Engineer: The target is tail assembly protein Gp24, possibly just one domain of it: MTNVFTIDAFREEVKKKYEPVTIGISEDVTVELKPLLKLGQKAREAVVEAVKEVEDIPDIDEDDEEAEELVDEYSLRICEIVAKVFRLIATKPKKLIAALDEEEDPRIRAELYATVLRTWMVETQLGEAAPSPS

The starting antibody Fv, numbered sequentially along each chain, is: VH: EVQLLQSGAELVRPGALVKLSCKASGFTFDIRSIHWVKQRPEQGLEWFGWIIPLNDITIYDPKFQGKASITADTSSNTAYLQLSSLTSEDTAVYYCAGIIHGDVPGWYWGQGTSVTVSS VL: DVLMTQTPLSLPVSLGDQASISCRSSQSSLISFFELDFEWYLQKPGQSPKLLIYKNDQPASGVPDRFSGSGSGTDFTLKISRVEAEDLGVYYCFQRRLLSHTFGGGTKLEIK

The two are predicted to dock like this:
Amino acid sequence: MTNVFTIDAFREEVKKKYEPVTIGISEDVTVELKPLLKLGQKAREAVVEAVKEVEDIPDIDEDDEEAEELVDEYSLRICEIVAKVFRLIATKPKKLIAALDEEEDPRIRAELYATVLRTWMVETQLGEAAPSPS
Amino acid sequence: EVQLLQSGAELVRPGALVKLSCKASGFTFDIRSIHWVKQRPEQGLEWFGWIIPLNDITIYDPKFQGKASITADTSSNTAYLQLSSLTSEDTAVYYCAGIIHGDVPGWYWGQGTSVTVSS
Amino acid sequence: DVLMTQTPLSLPVSLGDQASISCRSSQSSLISFFELDFEWYLQKPGQSPKLLIYKNDQPASGVPDRFSGSGSGTDFTLKISRVEAEDLGVYYCFQRRLLSHTFGGGTKLEIK
Repeated sequence: MTNVFTIDAFREEVKKKYEPVTIGISEDVTVELKPLLKLGQKAREAVVEAVKEVEDIPDIDEDDEEAEELVDEYSLRICEIVAKVFRLIATKPKKLIAALDEEEDPRIRAELYATVLRTWMVETQLGEAAPSPS
Repeated sequence: EVQLLQSGAELVRPGALVKLSCKASGFTFDIRSIHWVKQRPEQGLEWFGWIIPLNDITIYDPKFQGKASITADTSSNTAYLQLSSLTSEDTAVYYCAGIIHGDVPGWYWGQGTSVTVSS
Repeated sequence: DVLMTQTPLSLPVSLGDQASISCRSSQSSLISFFELDFEWYLQKPGQSPKLLIYKNDQPASGVPDRFSGSGSGTDFTLKISRVEAEDLGVYYCFQRRLLSHTFGGGTKLEIK
């Protein structure tokens, strides 16, 4: 950890806040996610509310007879909530959602949705998630 | 060098209002999240909210909604915490803290401001 | 919402002892997809907290190698292999979530 920063490092960080986050959905096809600074206030509030909804997803009792079905159900609920965010921030949300929905396993699909959302949140610095190297 | 410099101790009466400040220097204040943490005597640390100064996005722990108001002034690089309707339960040290750069792990912390609510 | 259960609350030791502190999160396992992070902080009397461990097991700059973090999911442990006088204070685990964050209740490391 260093305590000394350059003006160029600060300039690069600031400029990145105004750039879209680009998601590759196939070899030559990308979708852009609008940076936080380019969302209107109403859209920003809707994004925050959706992310709070994800944080509030209830835990599942492993001993519940229906635990496996509940995991699938809540996984799809996560996808629905995160899709609301993508409709607010993506330039082509239908393409992004369709690409993610190619995954038929609800748990893996939810993980894909979460990965895209986390990437966007890290790059826009919404919340405290630090950039993930992997 | 990086600093989060907090305002001085406050001795206030119940029912009053107090506004604490947290002045930032040495990093890009506007685009960072600035968090507030409460520590009552003999109790632990309790996070209760944050702000991104550039666009005034604020998040509160529900327990502090209505009690705390977090604001920022980008022209002075200062975050503020306003506490209203003070009671003895608000007697605490209040810290501001946050990420100073994406490559620097963990929060950098201010020195804390002591608030004492005394009848 | 989320409870961070930290044990023990008080940990009396002799200098040179090994110390172990545990932290458990009540966070739903379903949102672990978001790679939520655990951190450990040490607060000495009259001081602000200081980062010891980030991303579950990564030591912060300048932290002695006698400190180690481990764990995954919702269960995490901080170990100190040989306690020194400078290690005394209150240790807090901390979980960073998407928007909201939670500290554990703290563990006071003190001399017997």

How does it sit?

Analyst: Light CDR-L3 lies against target V48, V51 and E55, while CDR-L1 reaches Y74, A114 and R118. The heavy loops touch F5, E13, K17 and L37, and both chains meet target E128. All structures and binding outcomes here are computed, with no experiment behind them.

Engineer: What happens with heavy I31->F, light S61->I and light L99->D?

Analyst: They are predicted to weaken binding greatly, leaving no reliable pose. Heavy I31 originally touches target V14 and K17, light S61 touches M1, and light L99 nestles against V48, V51, K52 and L126. Burying aspartate's charge there is a plausible cause, though the replacements are not separated.

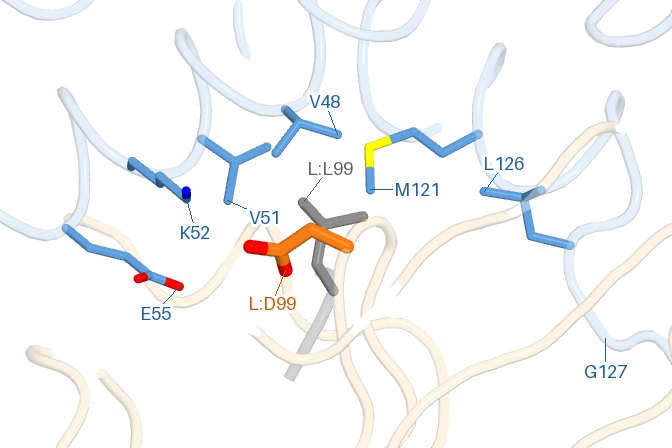
Light L99->D near target V48, V51 and L126, with the old side chain gray, the new one orange and target residues blue. Dashes in these pictures mark polar contacts in a single prediction; the discussion ignores those that don't recur across predictions.

Engineer: And heavy R32->P, heavy L54->M and light H101->S?

Analyst: Predicted binding is about level with the start, which stays. Proline gives up the salt bridge to target E13 and hydrogen bond to Q125, and serine loses E128. Methionine keeps L37 and adds K17 in a shifted pose, perhaps compensating.

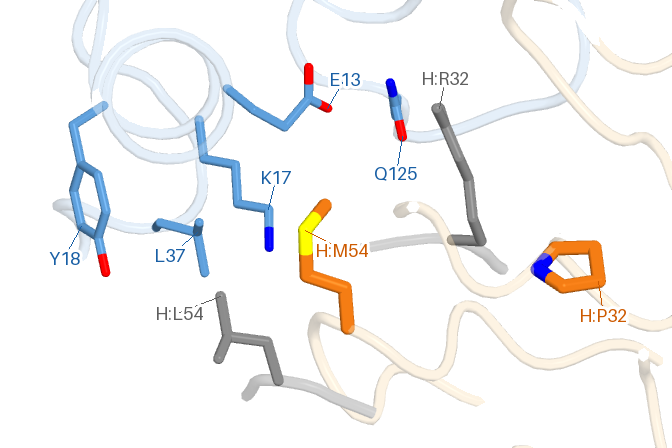
Heavy L54->M and R32->P with target E13, K17, L37 and Q125.

Engineer: What about heavy L54->T alone?

Analyst: It outperforms the start in silico and becomes the best design so far. Leucine rests on target L37, whereas the smaller threonine only grazes L37 and K17. The benefit may be indirect: heavy T28 and I31 lose contacts, but heavy I99 reaches E128, and light Q27 and S28 hydrogen-bond to the target backbone.

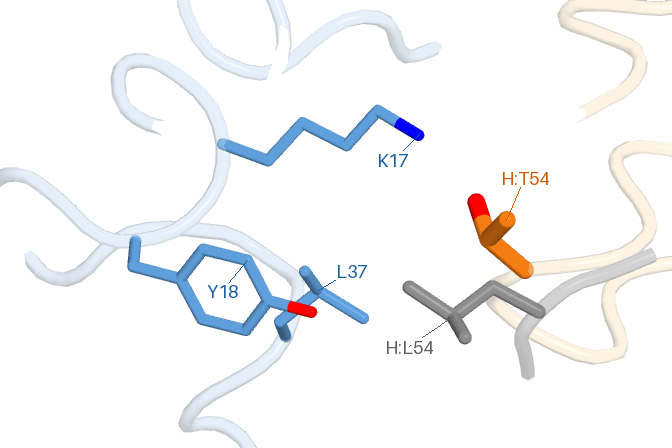
Heavy L54->T beside target K17, Y18 and L37.

Engineer: From there, heavy F27->Y, heavy F29->S and light L99->F?

Analyst: This design underperforms in silico and is dropped. Neither heavy position holds the target before or after. Light F99 keeps leucine's contacts and adds target M121, but light L98 loses V54 and heavy W107 loses its E128 hydrogen bond. The ring may crowd its surroundings.

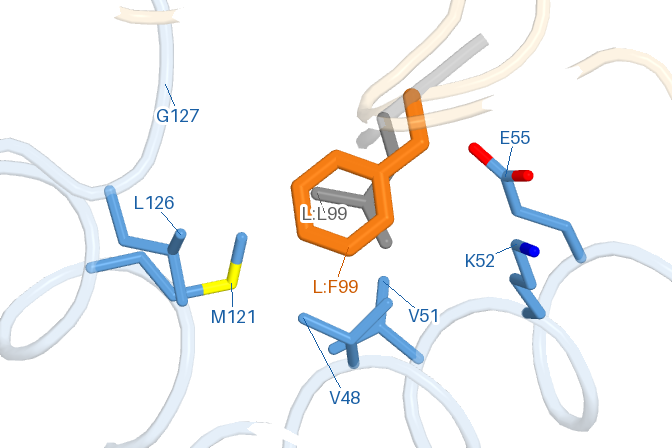
Light L99->F among target V48, V51, M121 and L126.

Engineer: Suppose light L99->F comes with heavy D30->I and I59->V instead?

Analyst: That combination is predicted to weaken binding too. Phenylalanine again adds target M121, but heavy position 30 loses its salt bridge to K17, and shortening heavy I59 trades packing on K52 for a faint touch on V48. Any of these could matter.

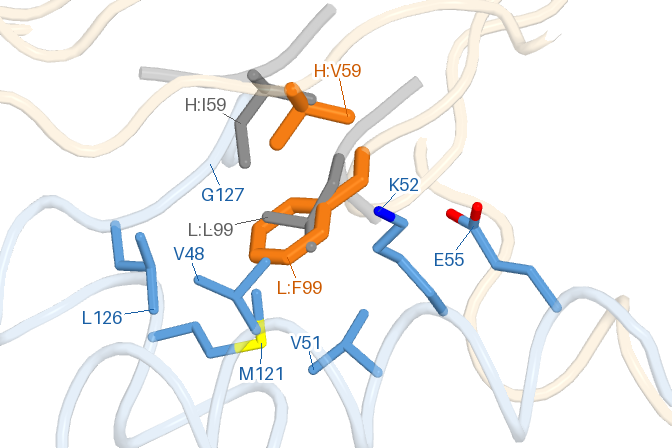
Light L99->F and heavy I59->V near target V48, K52 and M121.

Engineer: How about heavy S33->N, heavy I59->F and light L99->N?

Analyst: In silico, they underperform the best design so far. Heavy N33 touches target E128 without serine's hydrogen bond, while heavy F59 retains K52. Light N99 hydrogen-bonds to V48's backbone but loses L126, probably a poor trade on a nonpolar patch. Light E35's salt bridge to R118 also goes.

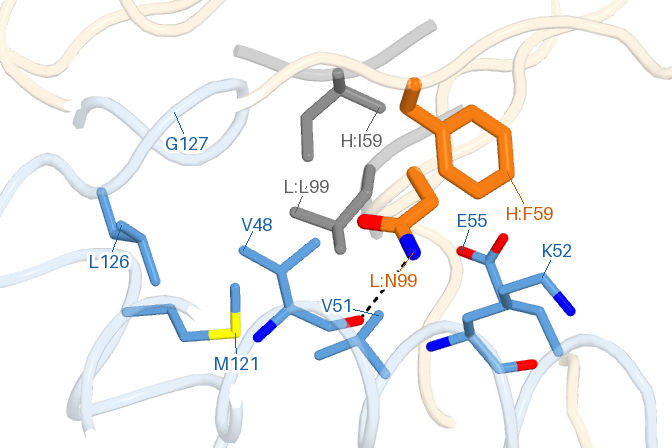
Light L99->N and heavy I59->F near target V48, V51, K52 and L126.

Engineer: What does light Q58->E do?

Analyst: Predicted binding is essentially unchanged, and the replacement is not kept. Neither side chain steadily contacts the target from this CDR-L2 position, so the added charge apparently has no partner.

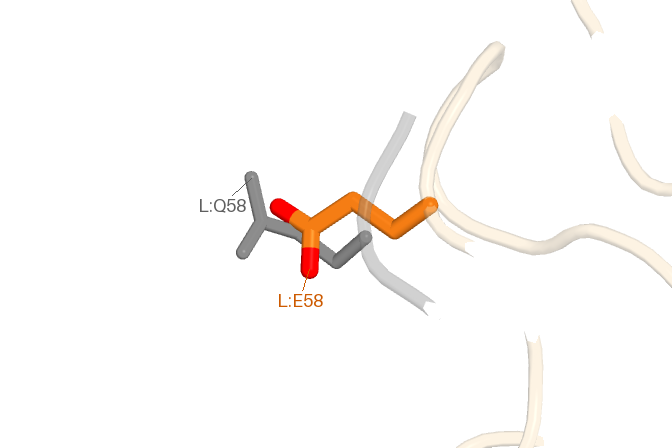
Light Q58->E, with no target residue close enough to draw.

Engineer: And heavy N55->I with light L99->H and S100->H?

Analyst: These are predicted to weaken binding, so threonine at heavy 54 remains the only change. Light H99 leaves target V48, V51 and L126 for K52 and E55, and light H100 loses serine's hydrogen bonds to E55. Heavy I55 exchanges L37 for R44 and Q41, seemingly too little compensation.

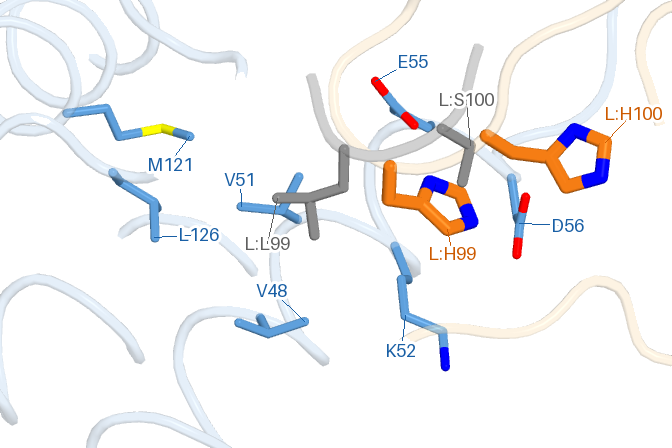
Light L99->H and S100->H near target V51, K52 and E55.

Engineer: What of heavy S33->T, heavy T54->E and light P59->R?

Analyst: Together they outperform the best design so far in silico, and all carry forward. Heavy E54 turns a glancing contact with target K17 into a salt bridge. Heavy T33 keeps the hydrogen bond to E128 and adds packing, plausibly through its methyl group. Light 59 has no steady contact either way. The heavy replacements look the likelier contributors, though neither is isolated.

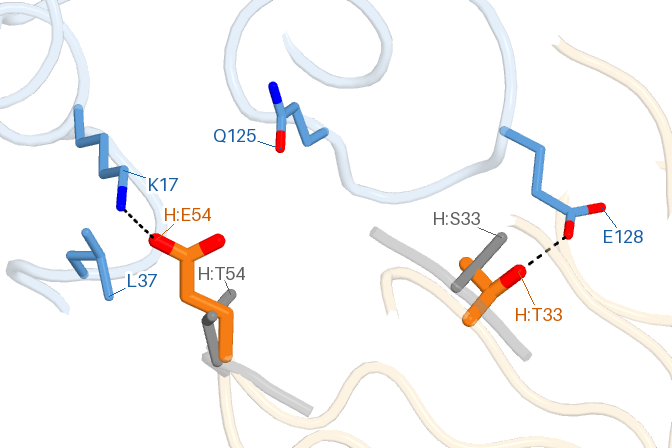
Heavy T54->E and S33->T with target K17, L37, Q125 and E128.

Engineer: On that design, heavy N55->A, light S29->K and light F33->L?

Analyst: They make little predicted difference and are set aside. Heavy A55 preserves the L36 contact and backbone hydrogen bond to target R44. Light K29 adds a salt bridge to E62, while light L33 keeps A110 and E111 but loses R107 and A114. Gains and losses may cancel.

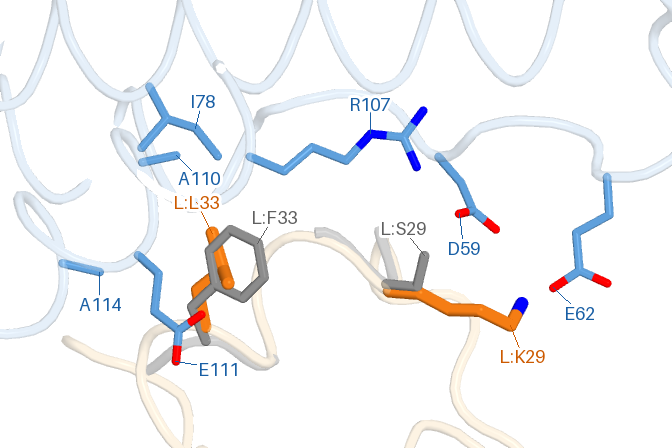
Light F33->L and S29->K near target E62, R107, A110 and A114.

Engineer: What about heavy I99->V, heavy H101->L and light E35->T?

Analyst: This design underperforms by a wide margin in silico. Light T35 cannot make glutamate's salt bridge to target R118, and the shorter heavy V99 scarcely reaches E128. Heavy L101 packs against E13, where histidine only brushed Q125. Loosening both the R118 and E128 contacts may explain the fall.

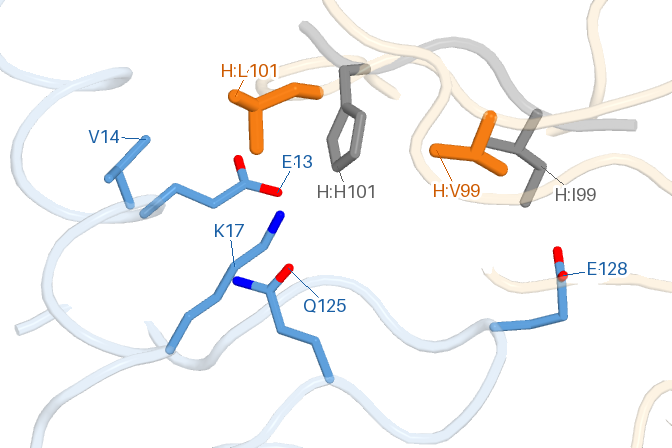
Heavy H101->L and I99->V near target E13, Q125 and E128.

Engineer: And heavy N55->A and light F33->L, this time with light I31->Q?

Analyst: The set is predicted to strengthen binding and becomes the best design so far. Light Q31 exchanges packing on target V54 and I57 for a hydrogen bond to I57's backbone and contact with D59. Light L33 loses R107 but holds A114 and gains a backbone hydrogen bond to R118, while heavy A55 keeps its contacts. The version with light S29->K was level, which points to glutamine suiting this loop, although omitting the lysine could also help.

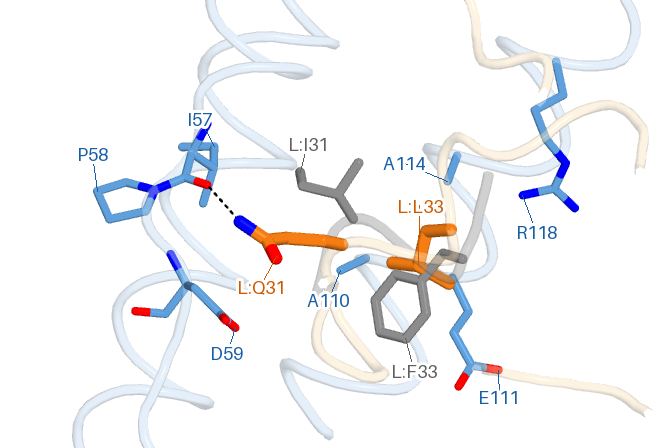
Light F33->L and I31->Q with target I57, D59, A114 and R118.

Engineer: How do heavy I99->T, heavy G102->H and light D37->F fare?

Analyst: They are predicted to weaken binding and are not kept. Heavy H102 still hydrogen-bonds to target E13 and adds packing on E13 and Q125. However, heavy T99 largely loses E128, as does the packing from heavy T33, and light F37 forfeits aspartate's hydrogen bond to A130's backbone. The hold on the target's tail appears looser.

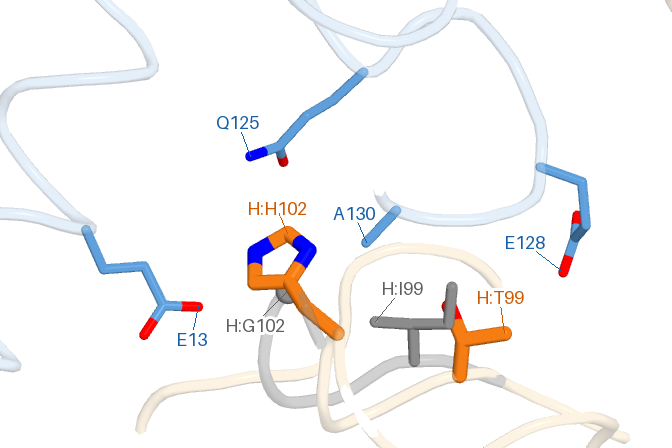
Heavy G102->H and I99->T near target E13, Q125, E128 and A130.

Engineer: And heavy I100->R, light L36->F and light S100->A?

Analyst: In silico, this design underperforms the best design so far. Light L36 fits against target R118, V122, G127 and E128, but phenylalanine holds none of them, perhaps because of its bulk. Light A100 keeps the backbone hydrogen bond to E55 but loses the hydroxyl's. Heavy 100 makes no steady contact before or after.

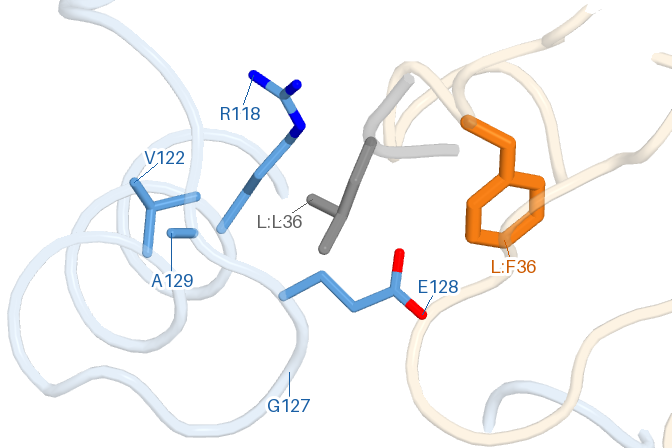
Light L36->F beside target R118, V122, G127 and E128.

Engineer: Which design comes out best overall?

Analyst: The one carrying heavy S33->T, L54->E and N55->A with light I31->Q, F33->L and P59->R. It far outperforms the start in silico, with a confidently predicted interface: VH: EVQLLQSGAELVRPGALVKLSCKASGFTFDIRTIHWVKQRPEQGLEWFGWIIPEADITIYDPKFQGKASITADTSSNTAYLQLSSLTSEDTAVYYCAGIIHGDVPGWYWGQGTSVTVSS VL: DVLMTQTPLSLPVSLGDQASISCRSSQSSLQSLFELDFEWYLQKPGQSPKLLIYKNDQRASGVPDRFSGSGSGTDFTLKISRVEAEDLGVYYCFQRRLLSHTFGGGTKLEIK

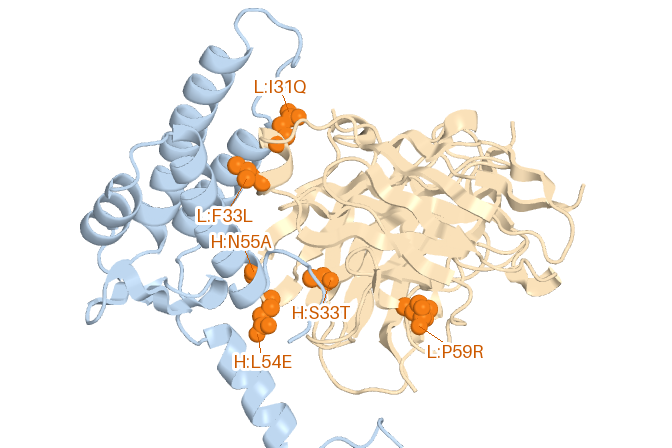
The final complex, with the target pale blue, the binder pale orange and side chains that differ from the start as orange spheres.

Engineer: So what does this target want from a binder?

Analyst: The predictions favor leucine at light 98 and 99 against target V48, V51, M121 and L126, and at light 36 against R118 and V122. Around these, they favor matched polar partners: heavy E54 for K17, light S100 for E55, and light Q31 and D37 for the target backbone. Target E128 is held by light R96's salt bridge, hydrogen bonds from heavy T33, H35 and W107, and packing from heavy I99.

They disfavor charged, polar or aromatic residues at light 99, a ring at light 36, smaller side chains at heavy 99, and losing the acids at light 35 and 37. Those warnings all come from combined replacements, so they are inferences, best supported at light 99.